Engineer: The binder covers a surface of the HIRAN domain-containing protein from Cellulomonas made of hydrophobic strand residues, the start of a helix and nearby loops.

The target sequence is: MSLFRRRPRVHVPFDEGCHAAEAPALQRGIVQALGHDARAGRLVPAELEVVRGREGRLALVWRQAFVGFVPADRVDELRGRLDALDRRAVALVPGAVLPMPDPAATDAPWRVWIGPVPDAIPPVPEGLDTLAVPERTILGVPVSKLRAPG

The starting minibinder, 70 residues long, is: MDKKLIKKARKKLKTKPPQPTLFYDEDDRSVVFIYEDGSYASTYEKRGVRLILRFFEGKDVEVVKLKVKQ

Modelled complex:
Amino acid sequence: MSLFRRRPRVHVPFDEGCHAAEAPALQRGIVQALGHDARAGRLVPAELEVVRGREGRLALVWRQAFVGFVPADRVDELRGRLDALDRRAVALVPGAVLPMPDPAATDAPWRVWIGPVPDAIPPVPEGLDTLAVPERTILGVPVSKLRAPG
Amino acid sequence: MDKKLIKKARKKLKTKPPQPTLFYDEDDRSVVFIYEDGSYASTYEKRGVRLILRFFEGKDVEVVKLKVKQ
């Protein structure tokens, strides 16, 4: 049964790595996906699934959790490669889940790196966790009114 | 907590053709996206839920509001 519905898994290159956006908003999911590894306080290699959203945006999934977003300035590069794949394919990029150097000083003790891990992880860019969201309209508005015509 | 939403979401899908579907808790405490093959991804922090709902807004993805009673 599952053999006839299996989605092909395709590894997609992402050679110049970067921090994923919005990890502070996704901490509970990241910690749950880490499981026992959250206690070790060290980098965990992660095969990241790339998921398409509205307006070409791309999200990252790992161990059944949303763990980040592709930064806006890297989306077009990766989306072009995804468009070449079978639409059923699971697109995978290399990455890692990172403990931040001073976890007590941050509300985001874990972040996600997309791409091969460099010898030294650069600092998180300013403005990375600023994707626009309606603060209360999604919470107070039925999601059915947010559906777009197909 | 996401186990309850996932369980309810899968029960709902058994009465429908397989298709990508986004389920969310009425109080916006959690969201789960389920592919037609039953694989899924979830999040359950307020900002994370808002980001994922916004992320799928206007996509050709069915969106279903569920209540998960505690």

How do they meet?

Analyst: Every structure and outcome here comes from prediction, not measurement. The binder's third strand pairs with the backbone of target Gln64 and Phe66, while its second helix lies across target Phe66 and Phe69. Each variant is compared with the working design, the best so far.

Engineer: Would Ser42Thr with Tyr44Met be expected to raise or lower binding?

Analyst: Raise it, most likely, so both are carried forward. Thr42 keeps the strand pairing, and loop residue Met44 rests against target Arg28 and Gln32, as tyrosine did. Binder Arg47 gains a hydrogen bond to the backbone of target Pro24, but neither replacement can be credited alone.

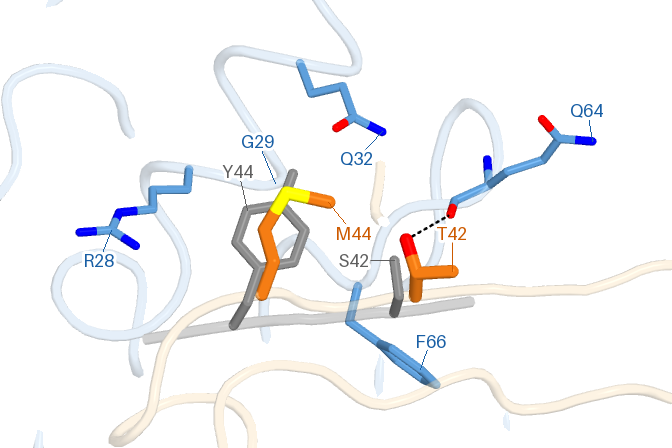
Ser42Thr and Tyr44Met near target Arg28, Gln32, Gln64 and Phe66, with old side chains gray, new ones orange and target residues blue. Throughout, dashed lines are the polar contacts of just the one model drawn; the text follows the consensus of the predictions, so the two can differ.

Engineer: Does Phe55Leu with Val63Ile make the binder less effective?

Analyst: Yes, it is predicted to be less effective. On the second helix, Phe55 fills a site that includes target Val51, Ala59 and Phe69. Leucine no longer reaches Val51, Arg52, Leu58 or Ala59 there, suggesting it is too small. Binder position 63 makes no lasting contact either way.

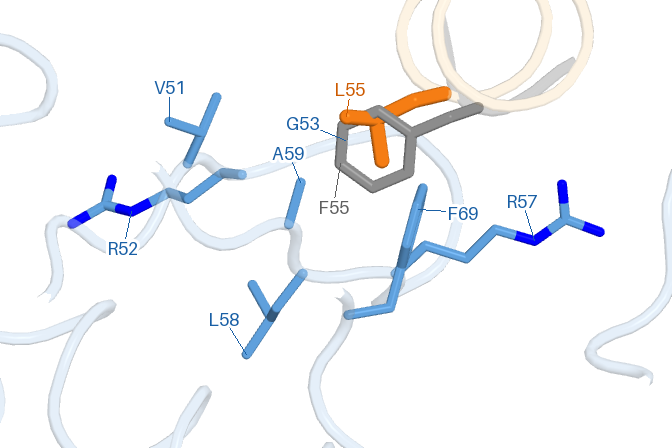
Phe55Leu among target Val51, Ala59 and Phe69.

Engineer: If Asp37Tyr and Arg54Phe were the only differences, would binding stay the same?

Analyst: No, predicted binding falls sharply. Loop residue Asp37 lies against target Arg7, and binder Arg54 grazes target Arg54 and Leu139. The variant cannot be placed reliably, so its contacts offer no explanation.

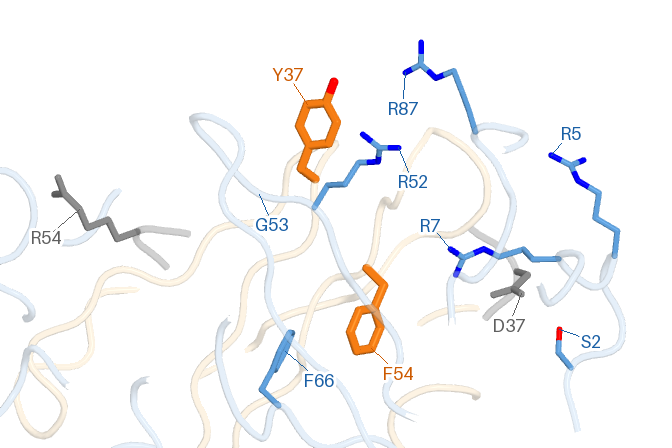
Asp37Tyr and Arg54Phe laid onto the earlier pose, with target Arg7, Arg52 and Gly53.

Engineer: Would Tyr40Ser with Ile52Met raise or lower binding?

Analyst: Lower it greatly, the predictions say. Serine only brushes target Gln64, which Tyr40 leans on from the third strand. Met52 keeps isoleucine's contacts with target Phe66 and Phe69, but the binder shifts and its Thr42 loses a hydrogen bond. Either replacement could be responsible.

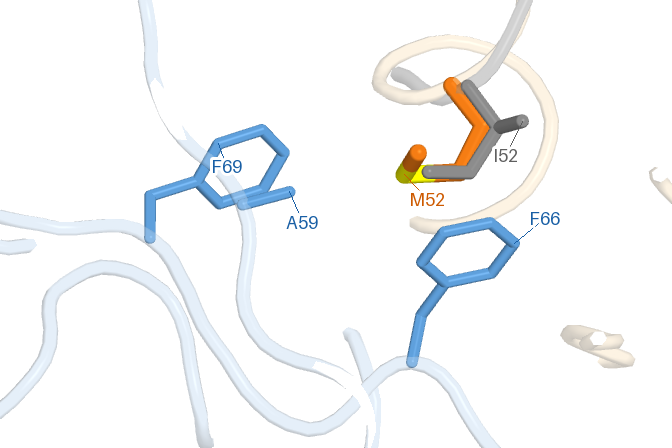
Ile52Met beside target Ala59, Phe66 and Phe69.

Engineer: Do Met1His and Asp37Gln make binding less effective?

Analyst: Yes, far less effective in prediction. Binder Met1 contacts target Gln32, and Asp37 offers a negative charge near target Arg7. Glutamine removes that charge, which may matter, but the variant has no dependable pose to show it.

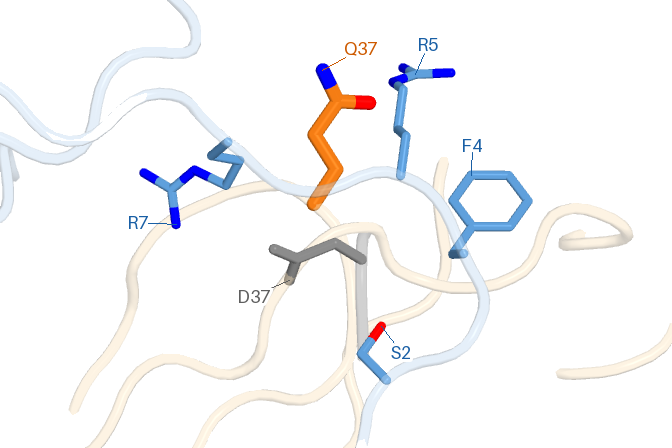
Asp37Gln laid onto the earlier pose, near target Arg5 and Arg7.

Engineer: Would binding remain the same with Ile52Phe and Lys65Phe?

Analyst: No, a large decrease is expected. Ile52 sits on the second helix against target Phe66 and Phe69, while binder Lys65 has no regular partner. A ring at 52 might crowd the interface, though the variant's placement is uncertain.

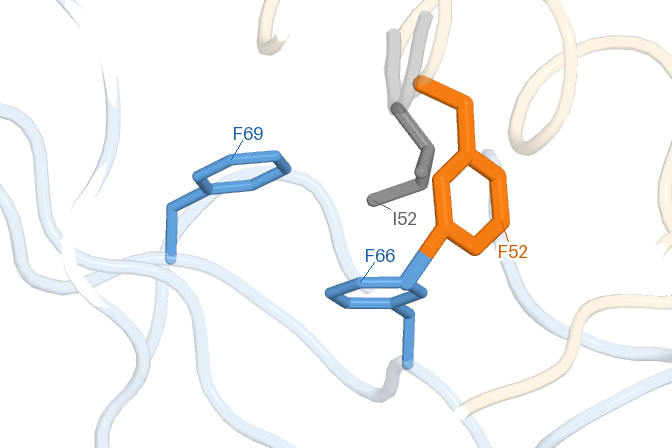
Ile52Phe beside target Phe66 and Phe69.

Engineer: Should Asp28Tyr with Leu53Phe raise or lower binding?

Analyst: Neither; predicted binding is about unchanged. Both new rings reach target Leu146 from positions previously without stable contacts, while binder Thr43 loses target Phe66. These effects may cancel, and neither replacement is kept.

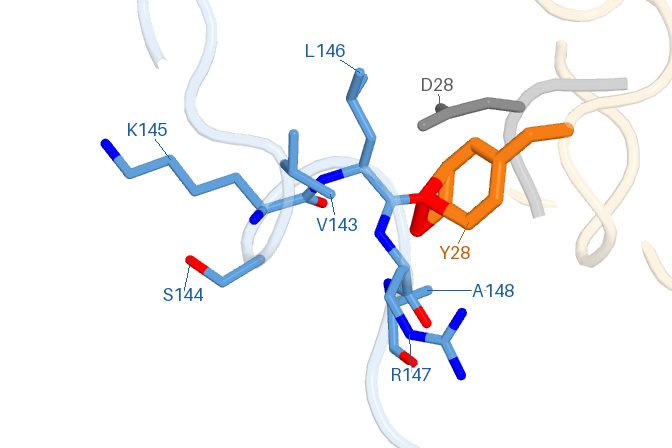
Asp28Tyr near target Leu146.

Engineer: Does Met1Val with Tyr24Glu render the binder less effective?

Analyst: Yes, much less effective, as modelled. Valine loses methionine's contact with target Gln32, the pose shifts, and binder Tyr35 leaves target Arg7. Position 24, in the first strand, has no steady contact before or after, so any effect there may act through the binder's fold.

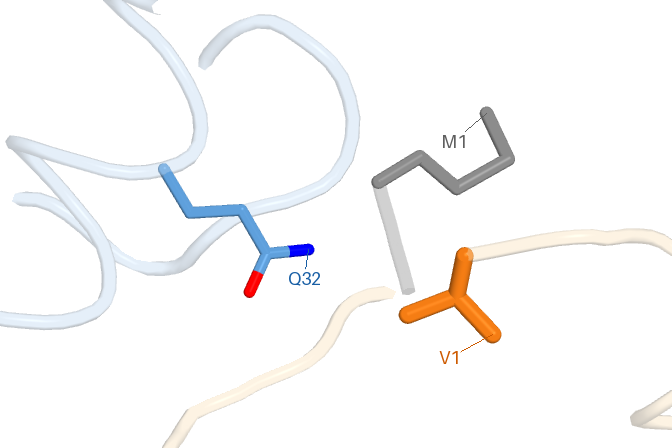
Met1Val near target Gln32, with the old binder laid onto the new pose.

Engineer: With only Tyr40Gln and Val63Trp, would binding stay the same?

Analyst: No, it is predicted to drop steeply. Gln40 still meets target Gln64 and adds a hydrogen bond to it, binder position 63 stays out of contact, and Thr43 loses target Phe66. These contacts don't explain so large a loss.

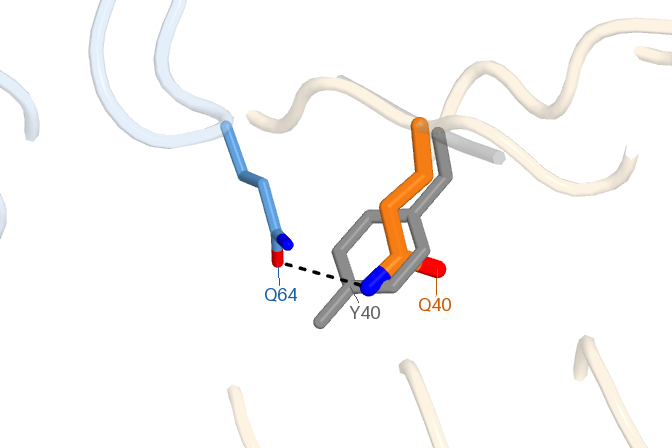
Tyr40Gln beside target Gln64.

Engineer: Would Thr43Ile with Glu45Asp raise or lower binding?

Analyst: Lower it, by prediction. Ile43 keeps threonine's contact with target Phe66. Loop residue Glu45 hydrogen-bonds to the backbone of target Leu26 and Gln27 at a helix start, a favorable place for negative charge. The shorter aspartate loses those bonds in this variant and touches target Ala25 instead.

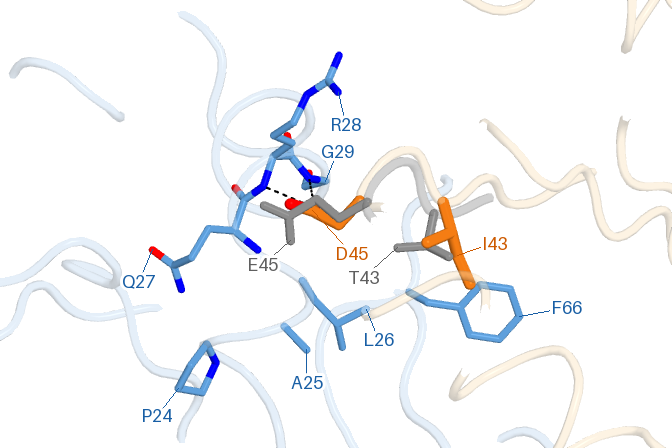
Glu45Asp and Thr43Ile with target Ala25, Leu26, Gln27 and Phe66.

Engineer: Do Tyr24Glu and Arg50Asn make the binder less effective?

Analyst: Yes, it is computed to be far less effective. Helix position 50 loses a faint contact with target Glu135, and binder position 24 still has no partner. The pose moves, parting binder Tyr35 from target Arg7 and Glu49. Both Tyr24Glu variants shift, hinting that this tyrosine supports the fold.

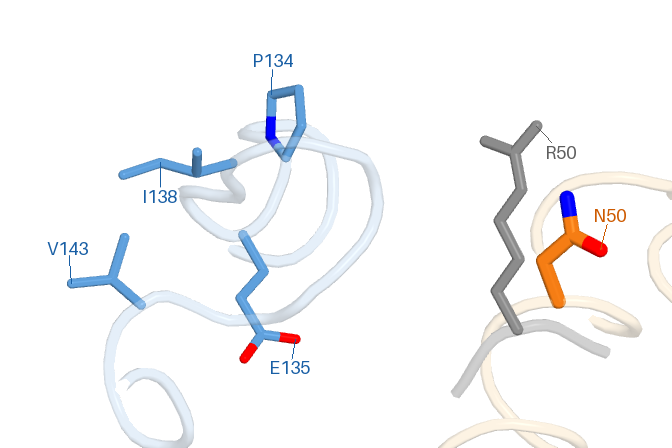
Arg50Asn near target Glu135 and Ile138.

Engineer: Would binding be unchanged by Arg50Phe with Glu62Val?

Analyst: No, a large decrease is predicted. Binder Arg50 and Glu62 only skim target Glu135 and Pro149, respectively, and the variant has no trustworthy pose. The cause is unclear.

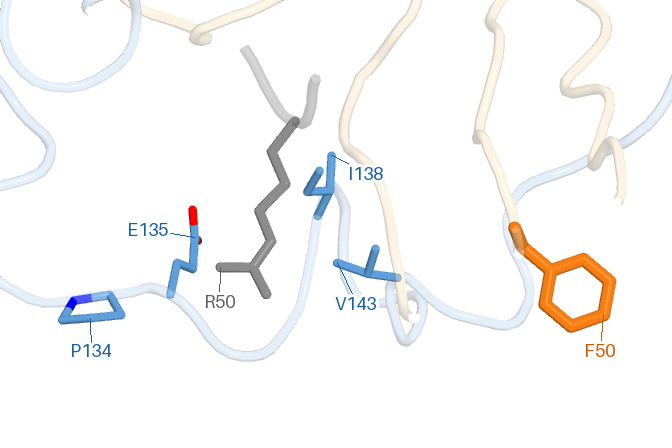
Arg50Phe laid onto the earlier pose, near target Glu135 and Ile138.

Engineer: Would Tyr35Arg with Lys59Met be expected to raise or lower binding?

Analyst: Raise it, most likely, and both join the working design. On the second strand, Arg35 turns tyrosine's hydrogen bond to target Glu49 into a salt bridge, though it lies near the positive target Arg7. Loop residue Met59 settles against target Gly53 and Arg54, where lysine had no steady hold. Either could supply the gain.

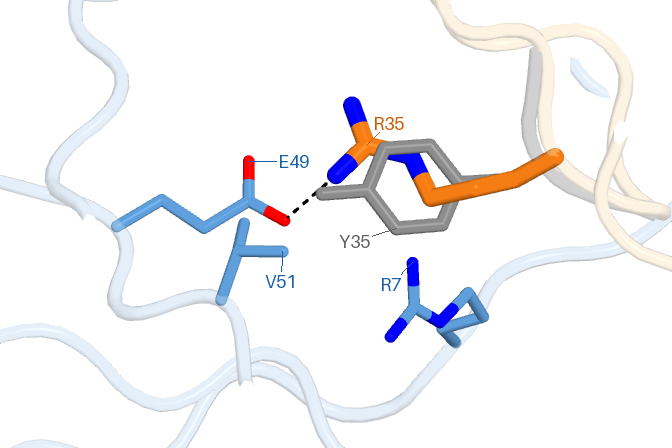
Tyr35Arg with target Arg7, Glu49 and Val51.

Engineer: Does Arg35Met with Ser39Asn make binding less effective?

Analyst: No, about equally effective in prediction, and neither is kept. Met35 gives up the salt bridge but also the likely repulsion from target Arg7. Binder position 39 trades a light touch on that arginine for target Glu49 and Gln64, and binder Tyr40 gains a hydrogen bond to the latter. The bridge therefore seems dispensable.

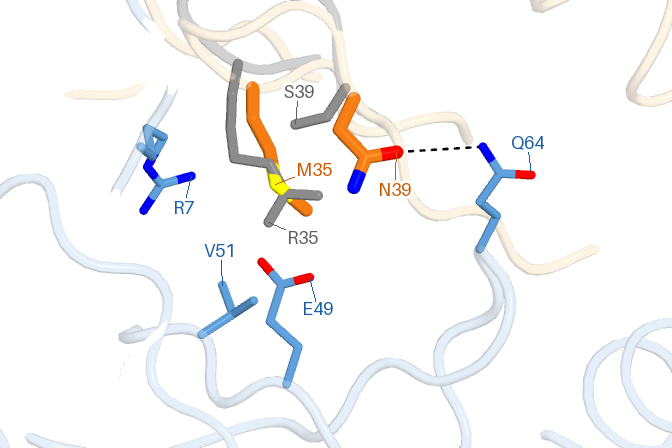
Arg35Met and Ser39Asn with target Arg7, Glu49 and Gln64.

Engineer: If Asp37Ile and Ile52Met were the only differences, would binding hold steady?

Analyst: No, modelled binding falls a long way. The positions keep their respective contacts with target Arg7 and Phe66. However, binder Ala41 loses target Val61 and Phe66, and Thr42 loses its backbone pairing with target Gln64, suggesting a disturbed third strand despite new contacts there.

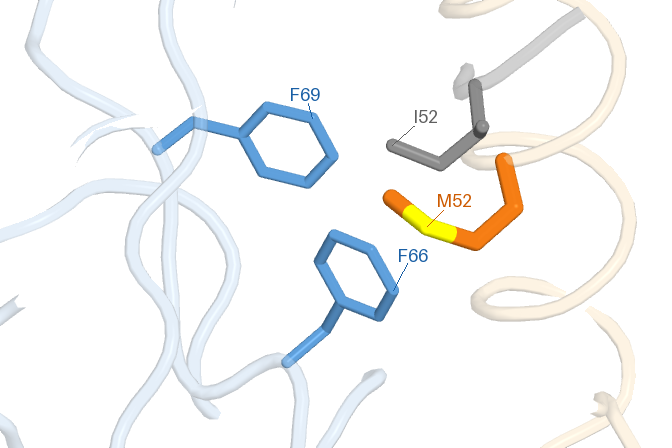
Ile52Met beside target Phe66 and Phe69.

Engineer: Would Glu45Asp with Phe55Trp raise or lower binding?

Analyst: It is expected to lower it greatly. This time Asp45 retains glutamate's hydrogen bonds to the target backbone. Trp55 keeps most of phenylalanine's contacts, trading target Leu58 for Phe66, while binder Thr42 loses a hydrogen bond and Thr43 loses target Phe66. The larger ring may nudge that strand, though its effect is not isolated.

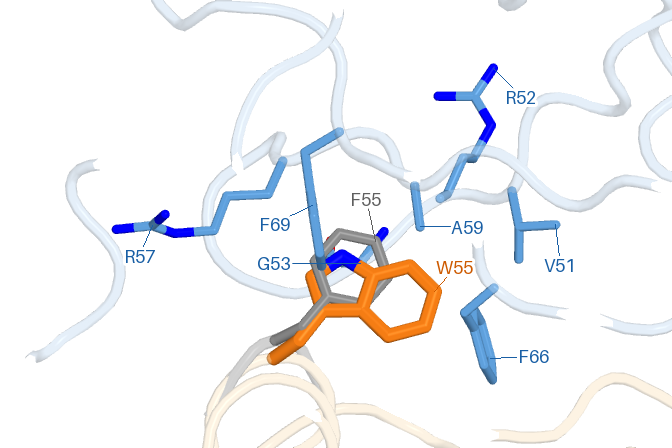
Phe55Trp among target Val51, Phe66 and Phe69.

Engineer: Do Arg10Phe and Lys16Pro render the binder less effective?

Analyst: No, it is predicted to be more effective, so both are kept. Neither old residue has a persistent contact. Phe10, on the first helix, now grazes target Phe4, and loop residue Pro16 grazes target Leu3. Hydrophobic contact or a stiffer loop might help, but such light touches explain little.

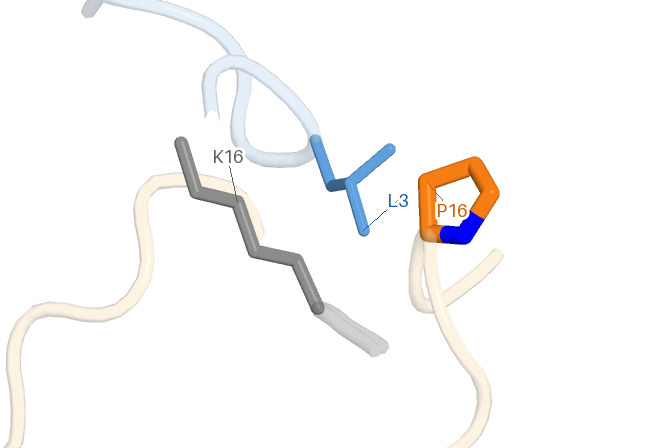
Lys16Pro near target Leu3, with the old binder laid onto the new pose.

Engineer: Would binding remain the same with Thr15Gly and Lys46Pro?

Analyst: Yes, about the same by prediction, so the working design stands. Gly15 gives up threonine's contact with target Leu3 and brushes target Phe4, which binder Pro16 now rests on, perhaps compensating. Binder position 46 remains without a partner.

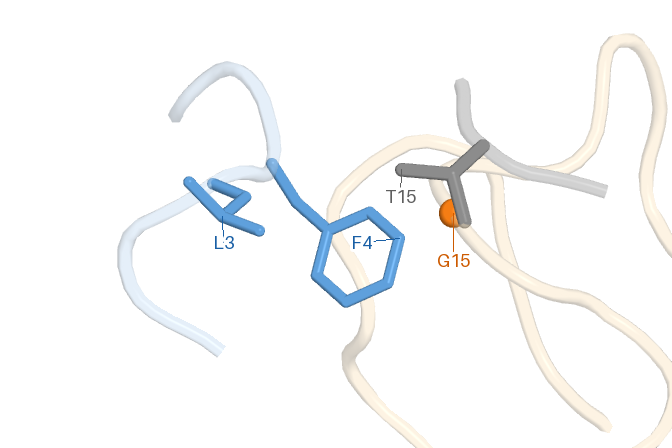
Thr15Gly beside target Leu3 and Phe4.

Engineer: Would Asp37Lys with Leu51Arg be expected to raise or lower binding?

Analyst: Lower it, most likely. Lysine loses the salt bridge that Asp37 now makes with target Arg7. On the second helix, Arg51 keeps leucine's contacts with target Phe69 and Leu131 but loses target Glu22. Both the charge reversal and a charge beside hydrophobic residues are plausible costs.

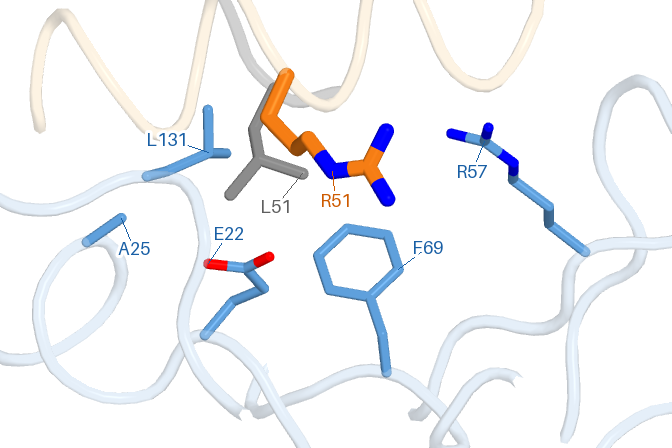
Leu51Arg with target Glu22, Phe69 and Leu131.

Engineer: Which design is best overall?

Analyst: The one carrying Arg10Phe, Lys16Pro, Tyr35Arg, Ser42Thr, Tyr44Met and Lys59Met. It is predicted to bind far better than the start, with a confidently modelled interface.

Its sequence is: MDKKLIKKAFKKLKTPPPQPTLFYDEDDRSVVFIREDGSYATTMEKRGVRLILRFFEGMDVEVVKLKVKQ

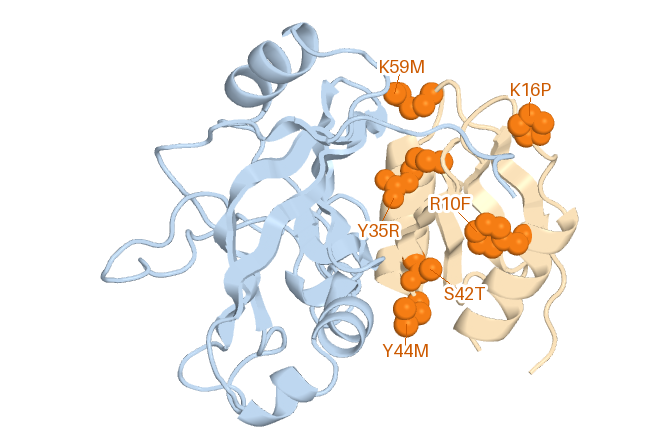
The final complex, with the target pale blue, the binder pale orange and side chains that differ from the start as orange spheres.

Engineer: What does this target want from a binder?

Analyst: The predictions favor a strand that pairs with target Gln64 and Phe66 through binder position 42, beside a hydrophobic helix face of Leu51, Ile52, Phe55 and Phe56 covering target Val51, Phe66 and Phe69. Around that core they favor Asp37 by target Arg7, Tyr40 against target Gln64, and Glu45 at the start of the target helix. Gains come with nonpolar side chains at binder positions 10, 16, 44 and 59, alongside Thr42 and Arg35.

They disfavor leucine or tryptophan at binder position 55, methionine or phenylalanine at 52, arginine at 51, aspartate at 45 and losing the acid at 37. Variants replacing binder Met1, Tyr24, Tyr40 or Arg50 also fare poorly. Because the replacements all come in pairs, each single-position preference remains an inference.